Engineer: The target is glutaredoxin-like protein C5orf63 homolog isoform X1, from Gigantopelta aegis. The site is largely helical and mixes oily side chains with arginine and lysine, so a binder has to cover grease while accommodating positive charge. The starting design is a 79-residue minibinder.

Target sequence: MGLFKCIMVTAVSVRVITRRVRIISRLFCHKSSNSTRRLPTVTLYTKHPCSLCDDAKHQLKPFSNRFHLEEVDITDPENKHWFEKYCYDIPVFHFEGKFLMKHKVNLQDFESALTKFETLSEQLNG

Starting design: SAEEYFMGATMLIAIFADANGMSDDEFDEFFPKNVKKLKKGFKKKGPEKVFREMLREYIKEAEKQGDPEMVRFYREILQ

Computed backbone of the complex, before any changes:
Amino acid sequence: MGLFKCIMVTAVSVRVITRRVRIISRLFCHKSSNSTRRLPTVTLYTKHPCSLCDDAKHQLKPFSNRFHLEEVDITDPENKHWFEKYCYDIPVFHFEGKFLMKHKVNLQDFESALTKFETLSEQLNG
Amino acid sequence: SAEEYFMGATMLIAIFADANGMSDDEFDEFFPKNVKKLKKGFKKKGPEKVFREMLREYIKEAEKQGDPEMVRFYREILQ
């Protein structure tokens, strides 16, 4: 078993796996036959219809090559926790599992998050 | 391998930052700085020596903070 896997197994057994640890772990994921570069995941908490959510998605379209969009419909029964948390706040965006912005897109904050992630990826893989 | 030590040490830096309750702003300064330090140490002393020194340093800090779970964690990896 490699040293990295040993650290991760031990970290699980003593419950020290956090969001940061998961992000760093995923950044070391080397290329497989499917994709050569790991992109950050951006989660949009939304519903249908939601014109503000649609507008927000359009504003992020120029950056679509630099992230993966995951949409979570808060009205879906399995997402009751998110409905209770965000029903008055949508659209809500998380960047790699952490709250980033709500209601309106903040392009400066969004691009800053992308650049920070990309710089970190370069430092760890380059 | 040097790659395995680098990945492992990098993970330990992140785990250490979380154990110390670092904010995102603190982490954004701490993590890149310590990765750079890690790379320099690897060139000077080799990866295994640097890795083990880092663990011993983290054990001392965990002892000062009275965090026996983290002491056990670092010691288990150091073995």

Analyst: Every structure and binding outcome here comes from computation, not from measurement.

Engineer: Hypothetically, would F51Y make this binder worse or better at binding?

Analyst: Neither, by prediction. The binder's Phe51, in helix 3, touches target Leu3 and Ile7. Tyrosine keeps only Leu3, while binder Ile77 picks up target Cys6 and Thr10, so the changes may offset each other. The starting design remains the current lead.

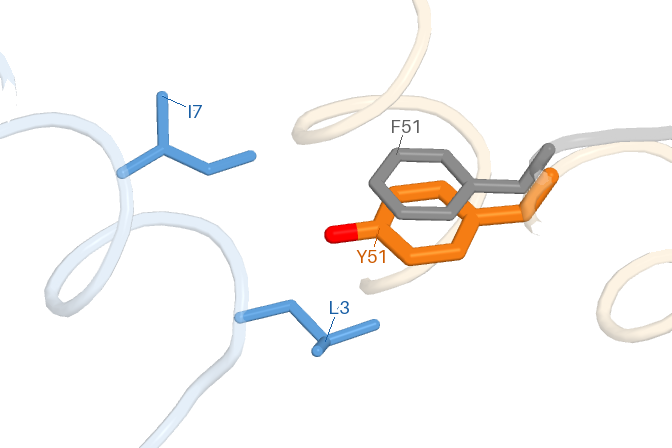
F51Y beside target Leu3 and Ile7, with the old side chain gray, the new one orange and target residues blue. The close-ups each come from a single predicted structure, whose polar contacts are dashed; the text follows the consensus of the predictions, so the two can differ.

Engineer: How does L12P/F31G compare with the current lead in predicted affinity?

Analyst: It falls far short, with no reliable bound arrangement. Binder Leu12, in helix 1, meets target Ile7, and binder Phe31, in helix 2, covers target Ile24, Leu120 and Leu124. Proline disrupts helices and glycine removes the ring, so either could be responsible.

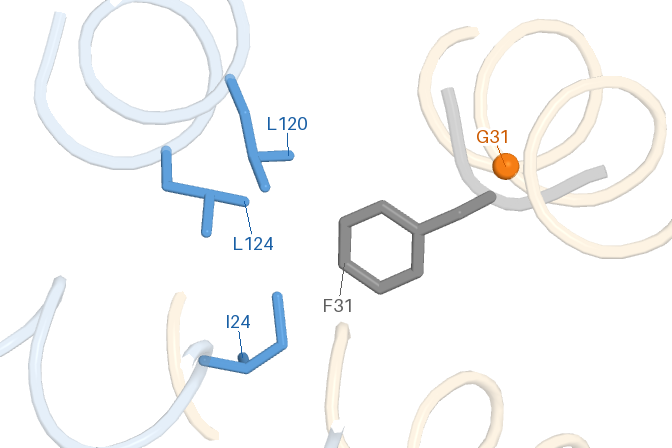
F31G laid onto the earlier design's pose, near target Ile24, Leu120 and Leu124.

Engineer: Would F6Y/D28Y bind less well than the current lead?

Analyst: Yes, less well in the prediction, and its placement is uncertain. Binder Phe6 rests against target Phe28 and Leu124, and binder Asp28 forms a salt bridge with target Lys116. One tyrosine brings a hydroxyl to an oily patch and the other removes a charge, but their effects cannot be separated.

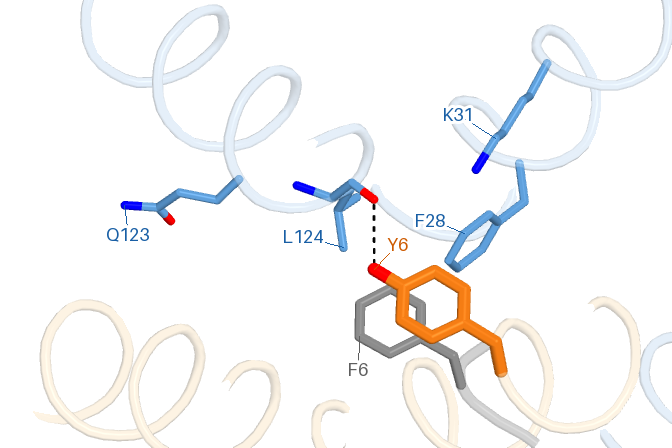
F6Y with target Phe28, Lys31, Gln123 and Leu124.

Engineer: How does F51P change affinity?

Analyst: It probably lowers it, and the modelled complex is unreliable. Tyrosine is tolerated here, but proline gives up the ring that reaches target Leu3 and lacks the amide hydrogen a helix needs. Lost contact and a distorted helix 3 are both plausible causes.

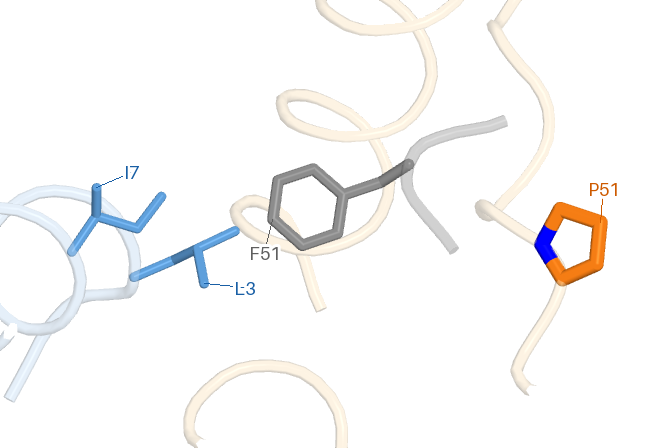
F51P laid onto the earlier design's pose, near target Leu3 and Ile7.

Engineer: Is A17E/E76H affinity-enhancing, affinity-reducing or affinity-neutral?

Analyst: Strongly affinity-reducing, as computed, with no dependable pose. Binder Ala17, in helix 1, makes no lasting target contact, and binder Glu76, in helix 4, touches only target Thr10. Those contacts do not explain so large a loss.

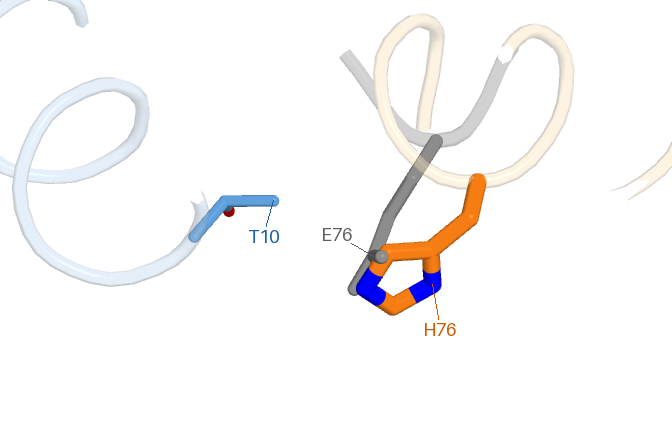
E76H laid onto the earlier design's pose, near target Thr10.

Engineer: Would Y5F/I77K make binding worse or better?

Analyst: Much worse in the model, which cannot place the binder with certainty. Binder Tyr5 lies against target Leu3, and binder Ile77 against target Ile7. Putting a charge beside that isoleucine seems harsher than removing a hydroxyl, though neither replacement appears alone.

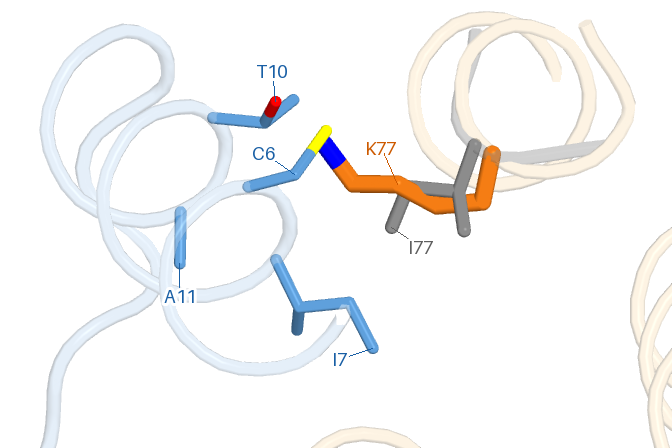
I77K laid onto the earlier design's pose, among target Cys6, Ile7, Thr10 and Ala11.

Engineer: How does I77L compare with the current lead?

Analyst: It matches it closely in predicted affinity, and the current lead stays. Leucine touches target Ile7 just as isoleucine does, suggesting that this spot accepts either shape of a similarly sized hydrocarbon.

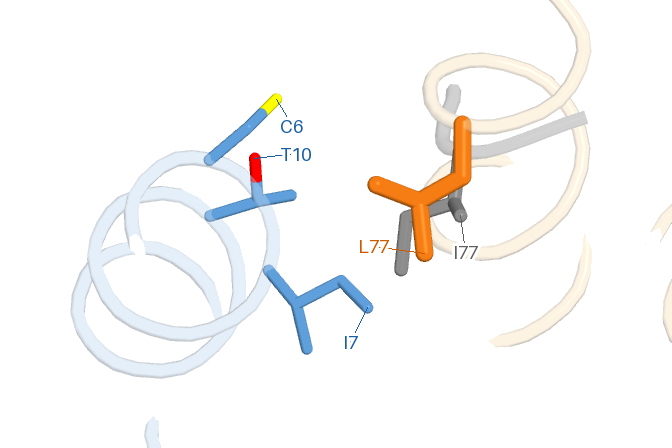
I77L with target Cys6, Ile7 and Thr10.

Engineer: Would M7K/F73W bind less well?

Analyst: No, it is predicted to bind far better, and it becomes the current lead. In helix 1, binder Lys7 keeps methionine's contacts with target Phe4 and Phe28 and adds a hydrogen bond to target His30. Lysine's long hydrocarbon stem can lie against rings while its tip finds a polar partner.

In helix 4, binder Trp73 retains target Thr10, Ala11 and Val14 and trades Val16 for Ile7. Its ring has an NH donor that phenylalanine lacks, and it hydrogen-bonds to that threonine's side chain and backbone. Binder Glu4 also gains a hydrogen bond to the backbone of target Phe4, and binder Met70 reaches target Val14. The credit belongs to the pair.

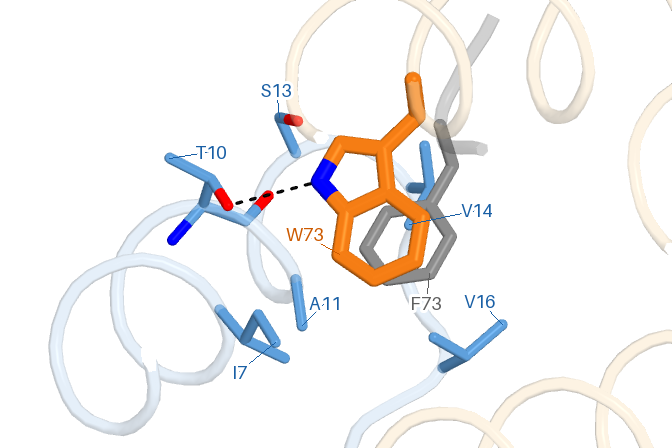
F73W with target Ile7, Thr10, Ala11, Ser13, Val14 and Val16.

Engineer: What does K7E do to affinity?

Analyst: It probably lowers it in the model, so Lys7 stays. Glutamate still touches target Phe4 and Phe28, but the bond to target His30 disappears, as do binder Glu4's bonds to the backbone of target Leu3 and Phe4. A second negative charge so near binder Glu4 may unsettle that end of the helix.

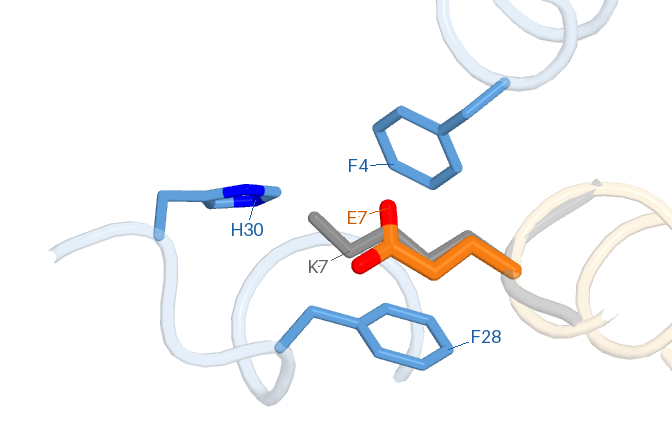
K7E with target Phe4, Phe28 and His30.

Engineer: Which category does F6I/K39M fall into?

Analyst: Heavily affinity-reducing by prediction, with its position on the target unresolved. Isoleucine replaces the flat ring against target Phe28 and Leu124, and methionine cannot make binder Lys39's hydrogen bond to the backbone of target Gln123. Either loss could matter.

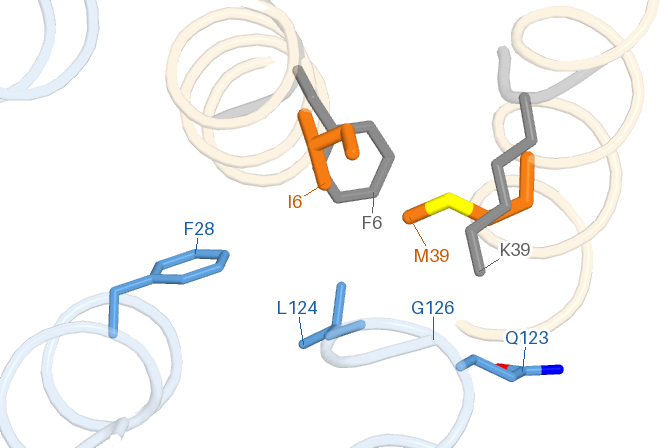
F6I/K39M with target Phe28, Gln123, Leu124 and Gly126.

Engineer: Would V35S make this binder worse or better?

Analyst: Far worse in computed binding, and no trustworthy pose emerges. Binder Val35, in helix 2, sits against target Gln123 and Leu124. Serine is smaller and polar, so it likely leaves that leucine poorly covered.

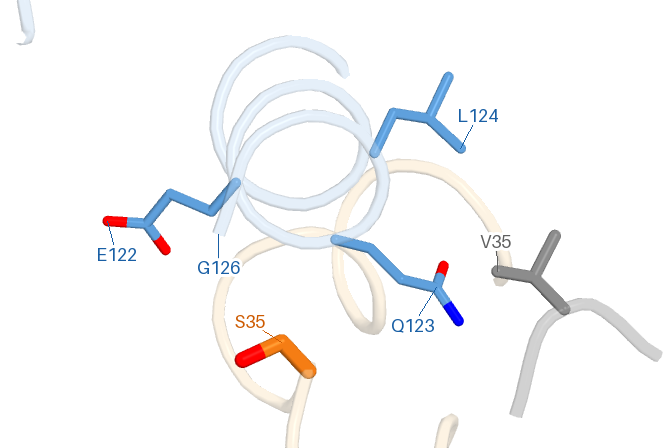
V35S laid onto the earlier design's pose, near target Glu122, Gln123, Leu124 and Gly126.

Engineer: Where does E4V/F6V stand against the current lead?

Analyst: Far below it in predicted affinity, with the docking in doubt. Binder Glu4 touches target Gly2 and hydrogen-bonds to the backbone of target Leu3 and Phe4, which a valine side chain cannot do. The other valine offers target Phe28 and Leu124 much less surface than binder Phe6 does. Both may contribute.

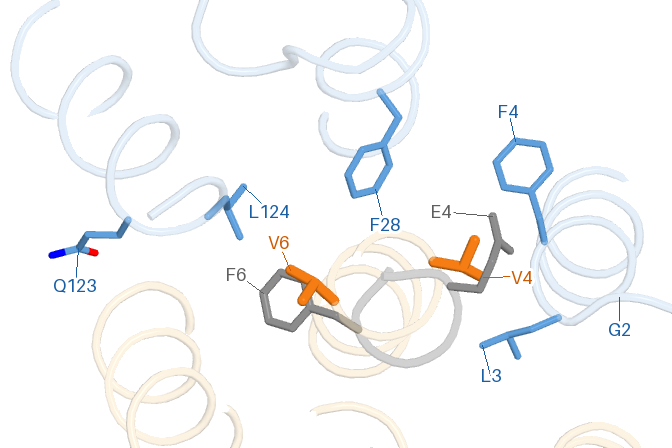
E4V/F6V with target Gly2, Leu3, Phe4, Phe28, Gln123 and Leu124.

Engineer: Would I15F bind less well?

Analyst: No, it is expected to bind better, and it is carried forward as the current lead. Binder Ile15, in helix 1, touches target Val16 and Val21. Phenylalanine gives up Val16, keeps Val21 and reaches target Met8, Ala11, Arg15 and Ile17, apparently filling room that isoleucine leaves open.

Binder Met11 gains target Phe28, binder Met70 gains target Arg15, and binder Asp18 forms a backbone hydrogen bond with that arginine. Binder Trp73 loses its bond to the backbone of target Thr10, seemingly an affordable cost.

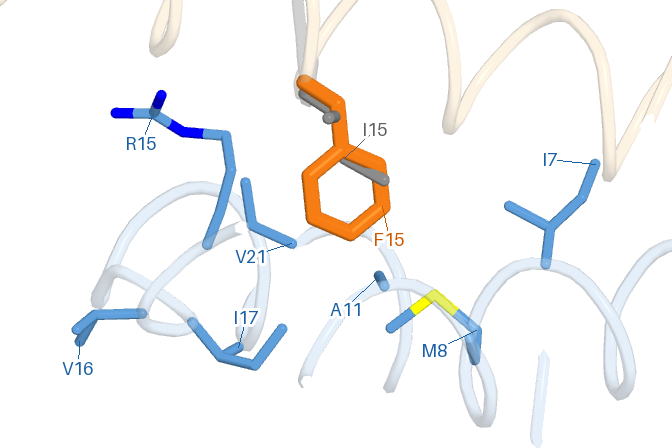
I15F with target Ile7, Met8, Ala11, Arg15, Val16, Ile17 and Val21.

Engineer: How does M11F/D28L change affinity?

Analyst: It probably lowers it sharply, and the computed pose is not credible. Binder Met11 nestles among target Phe4, Met8, Val21, Ile24, Ser25 and Phe28, where a rigid ring may fit less well than a flexible chain. Leucine also removes the salt bridge to target Lys116, so the cause stays open.

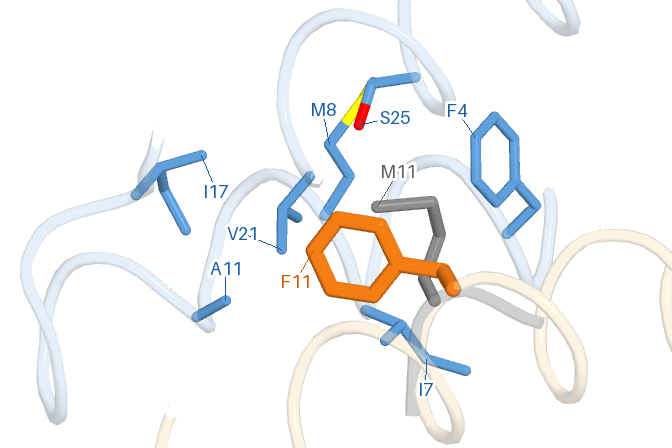
M11F with target Phe4, Ile7, Met8, Ala11, Ile17, Val21 and Ser25.

Engineer: How would you categorise K39N/W73V?

Analyst: As strongly affinity-reducing in the prediction, with no settled binding mode. Asparagine may be too short to reach the backbone of target Gln123 as lysine does. Valine has neither tryptophan's breadth across target Ile7, Thr10, Ala11 and Val14 nor its hydrogen-bond donor. Their shares of the loss are unknown.

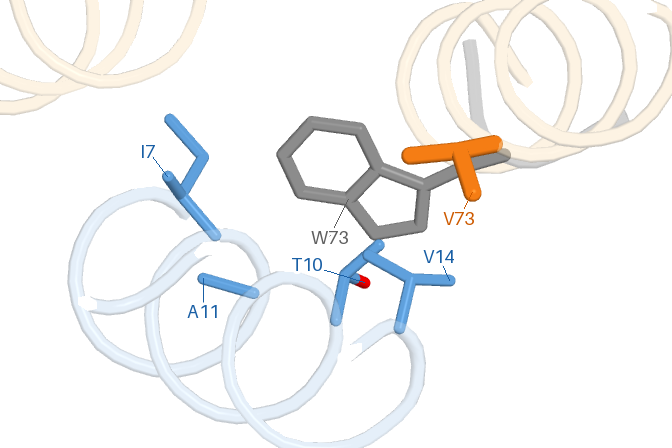
W73V with target Ile7, Thr10, Ala11 and Val14.

Engineer: Would A14F make binding worse or better?

Analyst: Much worse, the model suggests, without a convincing placement. Binder Ala14, in helix 1, only grazes target Val21 and Ile24. Light contact need not mean spare room, and a ring here probably crowds the target or the binder's own helices.

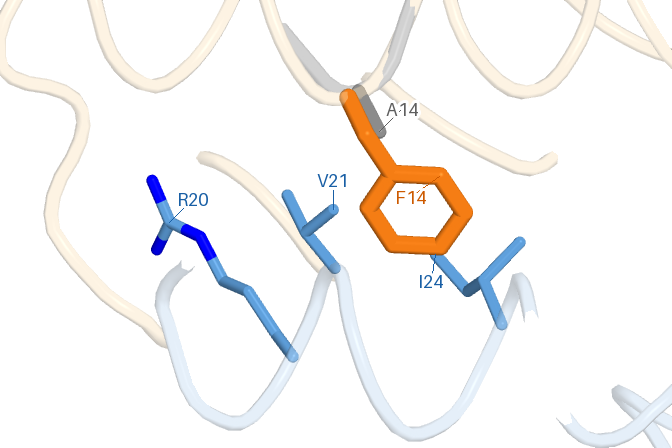
A14F laid onto the earlier design's pose, near target Arg20, Val21 and Ile24.

Engineer: How does M70D compare with the current lead?

Analyst: It falls far short in expected affinity, and its pose is doubtful. Binder Met70, in helix 4, lies along target Val14 and Arg15. An acid might seem to suit arginine, but aspartate is short and charged, and likely sacrifices nonpolar contact without gaining a useful salt bridge.

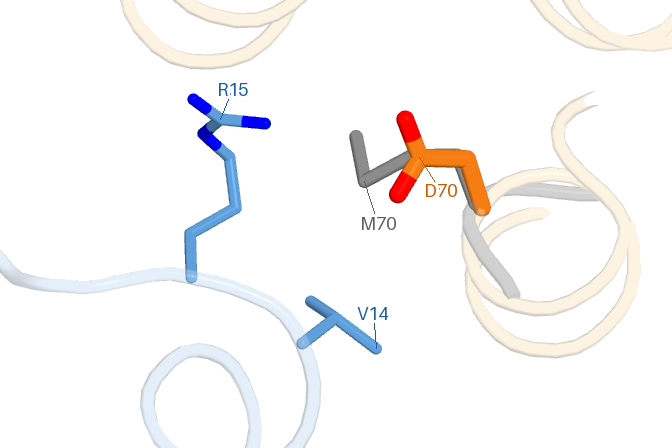
M70D laid onto the earlier design's pose, near target Val14 and Arg15.

Engineer: Would F15E/W73S bind less well?

Analyst: Yes, far less well by prediction, with no clear bound structure. Both rings go. Glutamate brings charge toward target Met8, Ala11, Ile17 and Val21, and serine can cover little of the stretch from target Ile7 to Val14. Either could undo the fit.

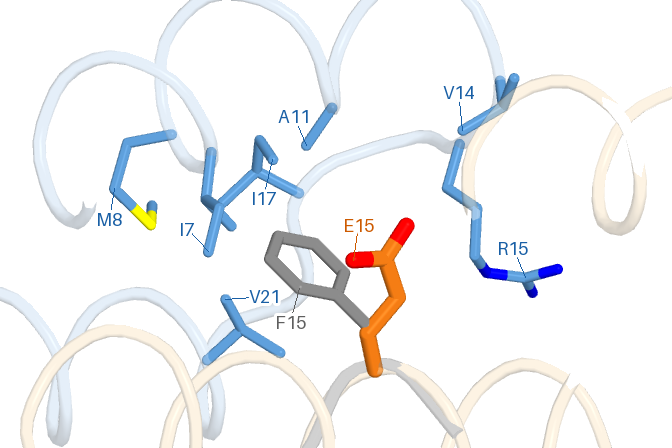
F15E laid onto the earlier design's pose, among target Ile7, Met8, Ala11, Val14, Arg15, Ile17 and Val21.

Engineer: What does F15I/F27Y do to affinity?

Analyst: It probably lowers it greatly, as modelled. The restored isoleucine touches only target Val16. In helix 2, binder Tyr27 keeps phenylalanine's contact with target Arg20 but loses Ile24. Binder Met11 also loses target Ser25 and Phe28, and binder Glu4 loses target Gly2. Undoing I15F plausibly explains part of the drop, and the new hydroxyl may add to it.

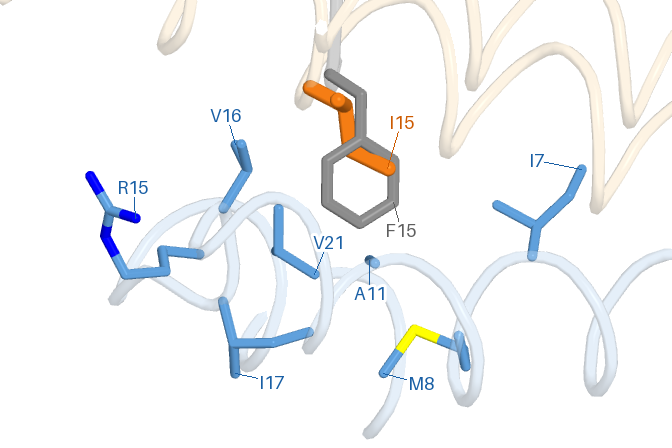
F15I with target Ile7, Met8, Ala11, Arg15, Val16, Ile17 and Val21.

Engineer: Which design is best overall?

Analyst: The one carrying M7K/I15F/F73W. It is predicted to bind far better than the starting design, and its interface is modelled with confidence.

Final design: SAEEYFKGATMLIAFFADANGMSDDEFDEFFPKNVKKLKKGFKKKGPEKVFREMLREYIKEAEKQGDPEMVRWYREILQ

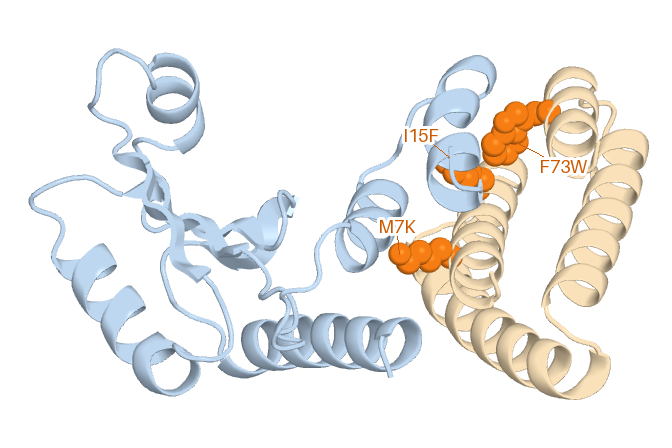
The whole final complex, with the target pale blue, the binder pale orange and the side chains that differ from the start as orange spheres.

Engineer: What does this target want from a binder?

Analyst: The predictions favor broad nonpolar coverage with polar anchors around it. On binder helix 1, that means an aromatic Phe15 reaching target Met8 and Ile17, and a small Ala14, alongside the retained Met11 and Phe6. Position 7 does better with lysine than glutamate, although the bond to target His30 is absent from the final model.

On helix 2, binder Phe27, Phe31 and Val35 cover target Ile24, Leu120 and Leu124. On helix 4, the predictions favor a long nonpolar Met70 and a broad, hydrogen-bonding Trp73, whose benefit appears only together with Lys7. Binder position 77 accepts isoleucine or leucine, and position 51 phenylalanine or tyrosine.

The polar anchors are binder Asp18, Asp24 and Asp28, which pair among them with target Arg20, Lys98 and Lys116, and binder Glu4 and Lys39, which hold the target's backbone. None is replaced alone, so their individual worth is uncertain. The predictions disfavor proline in the binder's helices, bulk at position 14, and short polar or charged side chains where the binder covers oily surface, as at positions 35 and 70.